Student: The target is the ferric uptake regulation protein from Comamonas.

Target sequence: MHSTPAPLSLPERLRAAGILPTRQRLAIAQVLLQQPVHMCADEVLLAARKILPTLSRATVYNTLPVMVQGGLLRALRMDAERMIYDSRVEAHSHIYHEDTGIVQDLDASELSLPHIPSLPSDLEVVGYDLIVRVRKHTTH

Starting minibinder: SLAREIARRLRQLVREHPGARDMAEDVRDYLEQLPGEITQATIDEVARDLERNNPPEKRELIEEIRRVLEEALAAQ

Structure prediction before any mutation:
Amino acid sequence: MHSTPAPLSLPERLRAAGILPTRQRLAIAQVLLQQPVHMCADEVLLAARKILPTLSRATVYNTLPVMVQGGLLRALRMDAERMIYDSRVEAHSHIYHEDTGIVQDLDASELSLPHIPSLPSDLEVVGYDLIVRVRKHTTH
Amino acid sequence: SLAREIARRLRQLVREHPGARDMAEDVRDYLEQLPGEITQATIDEVARDLERNNPPEKRELIEEIRRVLEEALAAQ
């Protein structure tokens, strides 16, 4: 007698975001939405082609911004050359390794955020990004 | 079937307009997976999705795809 509602399937999640679940978009969603990841568009393309070898580059580049607009991803500018897509959409923080390009999530419990001043009453906070940028020490 | 007729017409469209291939393959695959009938509401939904999910440069090709779908439906 003990049952819980099934989580939304990938097609259902795409439809809820206003995206028709075509085969190409399902391959992209499988890469990004089944677990938390950080990927640029080229990494998504490479990974999704393991699922659908005929997946076009254009479809990946066109679909990722729409997934952001539909609330399935966040777009993070951590690298000057490319956008990083993060499948955790709630507000959280990152460590960005400038020397390797690696992105790590920061546990909210381990981070004290700076003071955020009071906002005008017609505004609400919908999120924030804190990025801690690191690199290995340079030694002589 | 209507899905098969649409697939045939979309293949012809792609021969005439190779730049429509990705969109046409997506549409064909989607329509083949539909559990119900393909209706005008289905076509409108597909066209809106293509317009949202492709750059404005593809708009003429999207209108060609819409026209193909509508003609196939009307021929039923």

Tutor: The effects discussed here come from predicted structures, and real binding may differ.

Student: What does E45D/R52Q do to the binder?

Tutor: In helix 3, Glu45 forms a salt bridge with target Arg15 and rests against Leu20, while Arg52 hydrogen-bonds to the target backbone at Ala17 and Gly18 and touches Val66. The variant is less likely to bind, by the model, and has no reliable placement. Both shorter side chains may fall short of their partners, but their effects can't be separated.

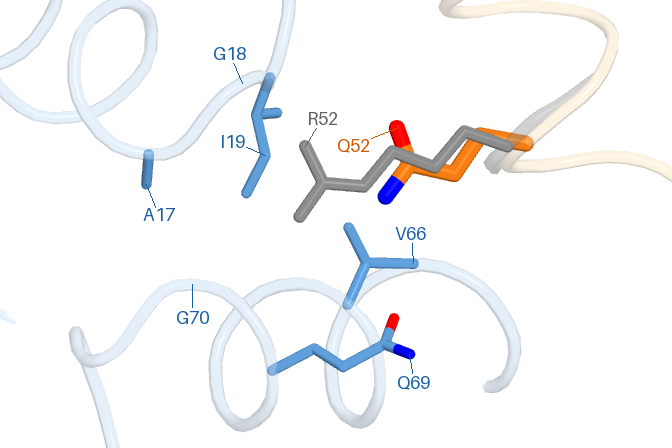
R52Q near target Ala17, Gly18 and Val66, with the old side chain gray, the new one orange and target residues blue. In every panel, a dashed line is a polar contact in that particular model; the discussion ignores those that don't recur across predictions.

Student: And K58Y?

Tutor: Lys58, in helix 4, has no lasting target contact. The predicted effect is positive, making this the baseline. Tyr58 has none here either, but binder Asp22 gains hydrogen bonds to target Gln24 and Thr59, and binder Pro55 meets target Asn62. The benefit may be indirect.

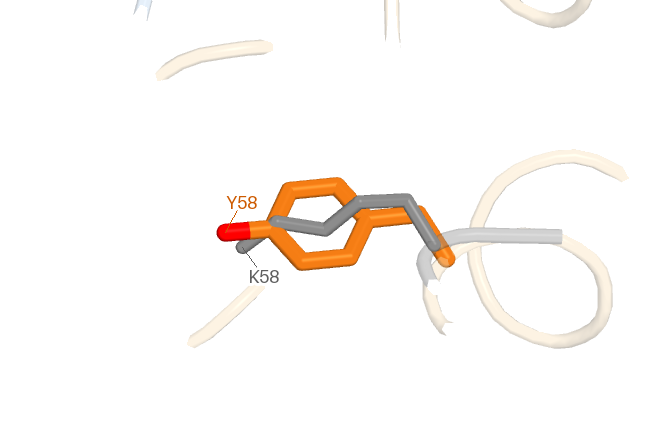
K58Y, with no target residue near enough to draw.

Student: What about D26L?

Tutor: Asp26, in helix 2, hydrogen-bonds to target Thr22 and lies against it. The substitution is expected to reduce affinity. Leucine keeps the packing but cannot make that bond, and binder Asp22 loses its hydrogen bonds too, suggesting this patch needs a polar partner.

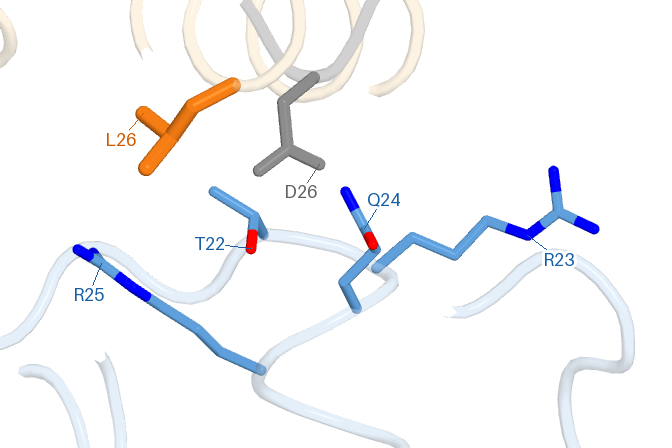
D26L beside target Thr22, Arg23, Gln24 and Arg25.

Student: How does E45K/N53E fare?

Tutor: Glu45 pairs with target Arg15, and Asn53, in helix 3, leans on target Arg25 and Val66. The predicted effect is strongly negative, with no dependable pose. Lysine could repel Arg15, though either substitution might be responsible.

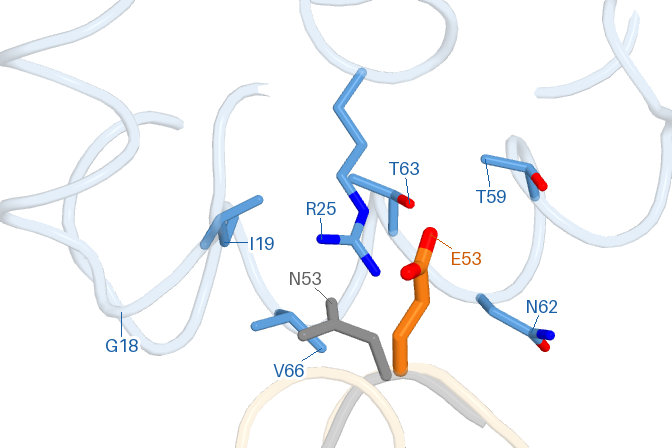
N53E overlaid on the earlier pose, near target Arg25 and Val66.

Student: What happens with Y30R?

Tutor: Tyr30, in helix 2, hydrogen-bonds to target Arg15 and covers Leu20 and Pro21. By the model, binding becomes much less likely. No convincing complex forms, perhaps because arginine removes the ring from a hydrophobic patch and brings positive charge near Arg15.

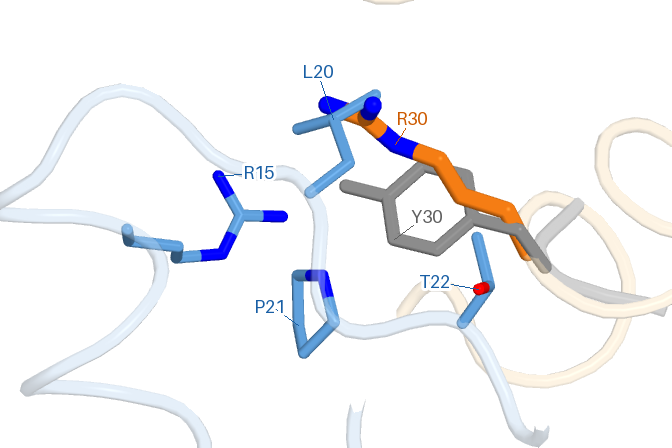
Y30R overlaid on the earlier pose, beside target Arg15, Leu20 and Pro21.

Student: And N53E alone?

Tutor: Asn53 sits against target Arg25 and Val66. Changing it is expected to reduce affinity sharply, and the placement becomes uncertain. Despite the nearby arginine, a longer, charged side chain may fit poorly against valine. This substitution could by itself account for the E45K/N53E result.

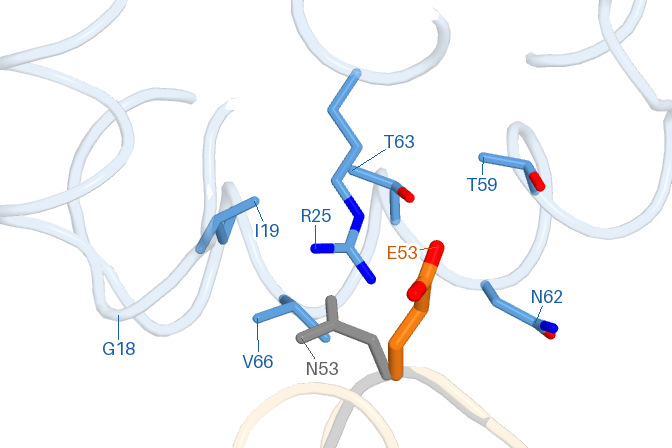
N53E overlaid on the earlier pose, near target Gly18, Arg25 and Val66.

Student: What about Y30N?

Tutor: This replaces the tyrosine touching target Arg15, Leu20 and Pro21. The predicted effect is very negative, again without a trustworthy pose. Asparagine is neutral, so losing the ring's packing is a plausible cause shared with Y30R.

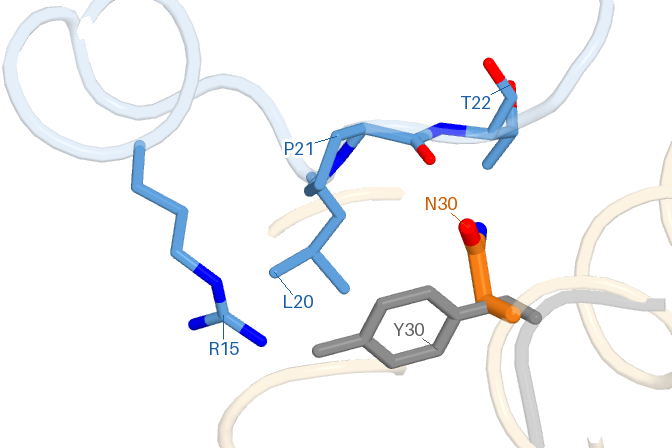
Y30N overlaid on the earlier pose, beside target Arg15, Leu20 and Pro21.

Student: What does L50R/A72S do?

Tutor: Neither Leu50 in helix 3 nor Ala72 in helix 4 consistently touches the target. The pair is expected to enhance affinity greatly and becomes the baseline. Ser72 makes no steady contact, and Arg50 lies near target Arg25, normally an unfavorable pairing, so their own contacts don't explain the gain. Elsewhere, binder Asp26 gains hydrogen bonds to the target backbone at Arg23 and Gln24, while Asp22 and Arg52 lose some of theirs. The binder may settle differently, but neither substitution can be credited alone.

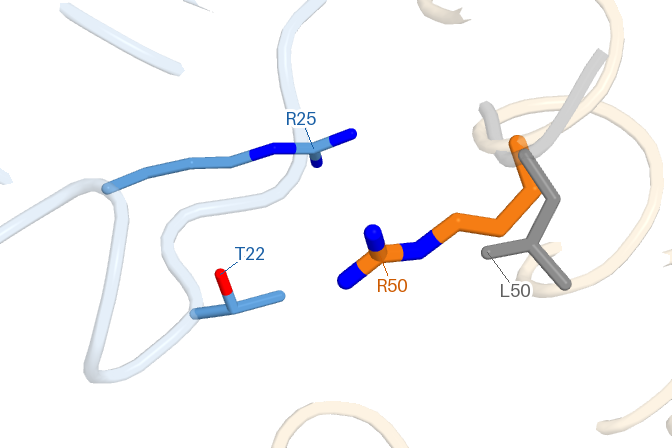
L50R near target Thr22 and Arg25.

Student: And D22H/Y30N?

Tutor: Asp22, in helix 2, hydrogen-bonds to target Ser56 and, through its backbone, to Gln24. Tyr30 now touches target Arg15, Leu20 and Thr22. The model makes this variant far less likely to bind and cannot place it reliably. Y30N was damaging alone, so this says little about histidine.

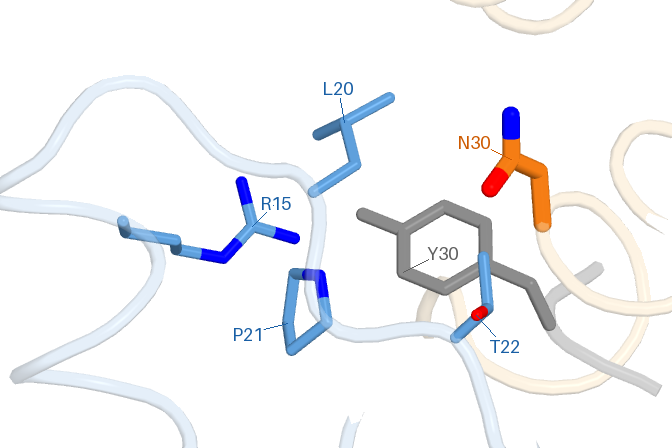
Y30N beside target Arg15, Leu20, Pro21 and Thr22.

Student: How about Y58L/I62V?

Tutor: In this baseline, Tyr58 hydrogen-bonds to target Asn62 and rests on it, while the binder's own Ile62 has no steady target contact. Predicted affinity is about unchanged, so the baseline stays. Leu58 only grazes Asn62 and Val62 adds no contact, suggesting the tyrosine's bond is dispensable.

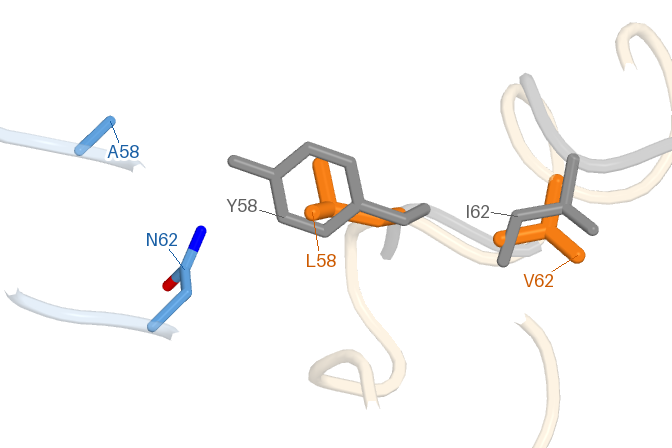
Y58L/I62V with target Ala58 and Asn62.

Student: What does R52W do?

Tutor: Arg52 now only brushes target Ala17 and Gly18. The predicted effect is strongly negative, and no clear pose emerges. Those light contacts hardly explain it, though a bulky, rigid ring may not fit so near the target backbone.

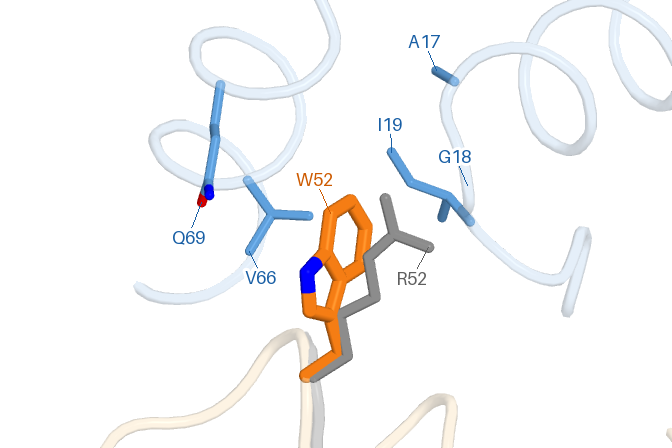
R52W overlaid on the earlier pose, near target Ala17, Gly18 and Val66.

Student: And Y58P?

Tutor: Tyr58 bonds to and packs against target Asn62. With proline, binding is much less likely, by the model. That contact disappears, as do hydrogen bonds from binder Asp26 and Asn53 to the target backbone at Arg23 and Gly18, respectively. Since leucine was tolerated, proline may be distorting helix 4.

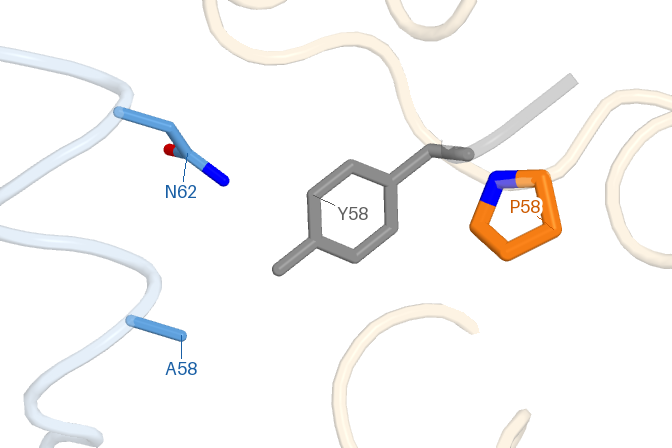
Y58P near target Ala58 and Asn62.

Student: What about Y58D?

Tutor: The same tyrosine on target Asn62 is replaced. The predicted effect is neutral, and the baseline stands. Aspartate makes no lasting contact, which supports a backbone explanation for proline's result.

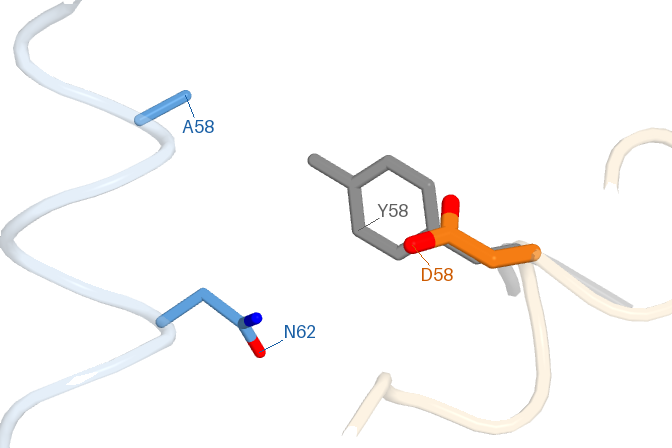
Y58D near target Ala58 and Asn62.

Student: How does D26H fare?

Tutor: Asp26 now hydrogen-bonds to target Thr22 and the backbone of Arg23 and Gln24. Histidine is expected to reduce affinity greatly, leaving the pose uncertain. A compact carboxylate can accept several hydrogen bonds at once, which neither histidine nor leucine is likely to reproduce.

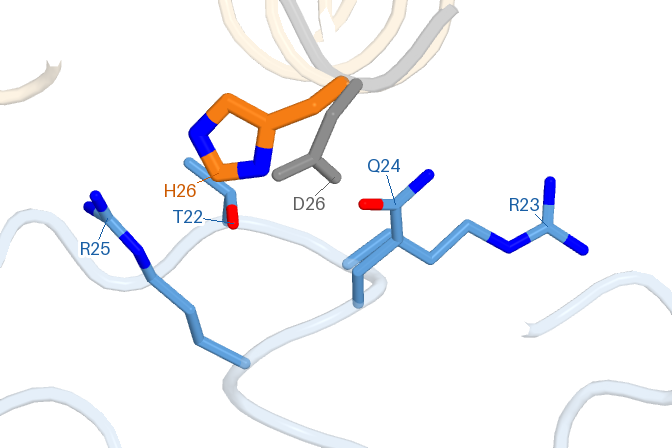
D26H overlaid on the earlier pose, beside target Thr22, Arg23 and Gln24.

Student: And A41R/N54T?

Tutor: Ala41, in helix 3, has no regular target contact, and Asn54, in a loop, just skims target Arg25. The variant is about as likely to bind, by the model, and isn't kept. Neither new residue engages the target, so both positions seem peripheral.

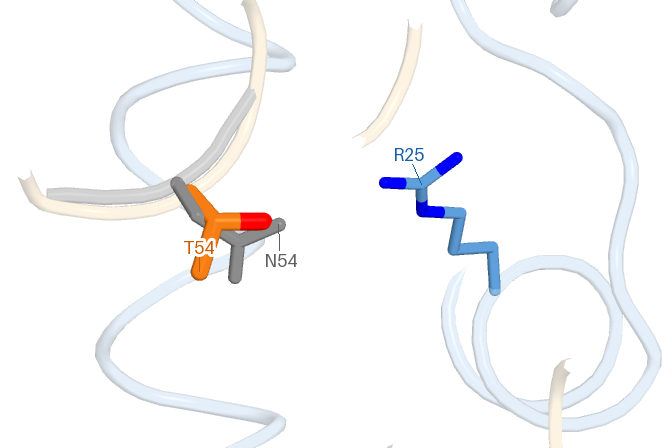
N54T near target Arg25.

Student: What happens with R21K/Y58I?

Tutor: Arg21, in helix 2, lightly touches target Thr54, and Tyr58 bonds to target Asn62. The predicted effect is negative. Lys21 loses its contact and Ile58 scarcely reaches Asn62. Binder Asp26 and Asp29 also lose contacts with target Arg23, as Glu45 does with target Leu20, though others form. The binder may shift, but which substitution causes that is unclear.

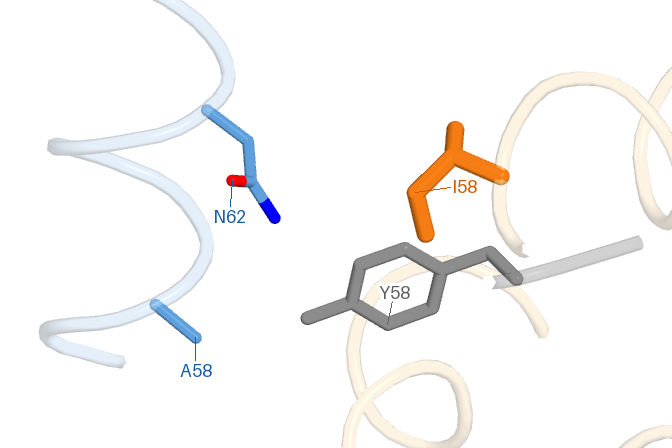
Y58I near target Ala58 and Asn62.

Student: What about Y30F?

Tutor: Tyr30 hydrogen-bonds to target Arg15 and lies over Leu20 and Thr22. Expected affinity holds about level, and the baseline keeps tyrosine. Phenylalanine gives up the bond but covers target Leu20, Pro21 and Thr22. Given the arginine and asparagine results, the ring appears to matter more than the hydroxyl.

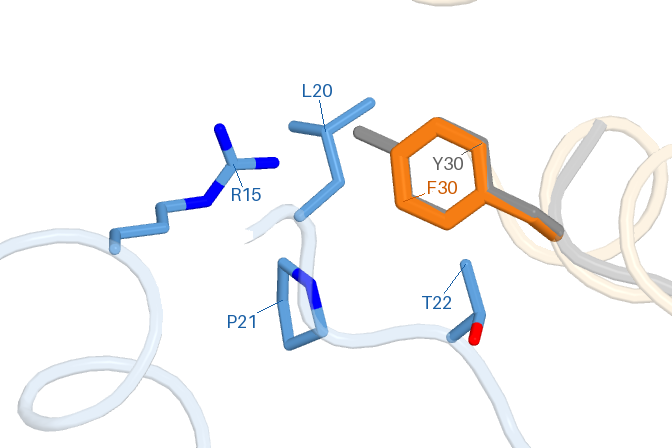
Y30F beside target Arg15, Leu20, Pro21 and Thr22.

Student: And D22Q?

Tutor: Asp22 hydrogen-bonds to target Ser56 and, by its backbone, to Gln24. The predicted effect is severely negative, with no credible placement. Glutamine is longer and uncharged, so it may miss the geometry that suits Ser56.

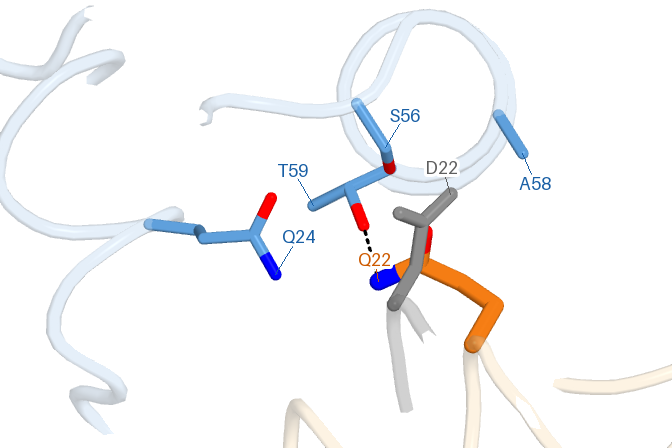
D22Q near target Gln24, Ser56 and Thr59.

Student: Which design comes out best?

Tutor: The one carrying L50R/K58Y/A72S, which has a confidently modelled interface and is predicted to be far more likely to bind than the start.

Final sequence: SLAREIARRLRQLVREHPGARDMAEDVRDYLEQLPGEITQATIDEVARDRERNNPPEYRELIEEIRRVLEESLAAQ

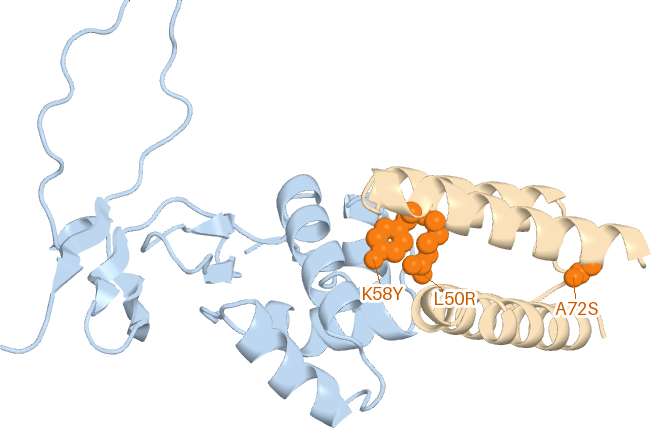
The final complex, with the target pale blue, the binder pale orange and side chains differing from the start as orange spheres.

Student: What does this target want from a binder?

Tutor: The predictions favor short, acidic side chains at binder positions 22 and 26, facing target Ser56 and Thr22 through Gln24, and an aromatic ring at 30 over target Leu20. Binder Asp29, Glu45 and Asp49 pair with target Arg23, Arg15 and Arg25, respectively, although none was changed alone. Position 53 favors small, neutral asparagine over glutamate beside target Gly18 and Val66.

Arg50 and Ser72 are favored together for unclear reasons, and position 58 accepts varied side chains. The predictions argue against proline at 58, tryptophan at 52, losing the ring at 30, and replacing the aspartate at 22 or 26.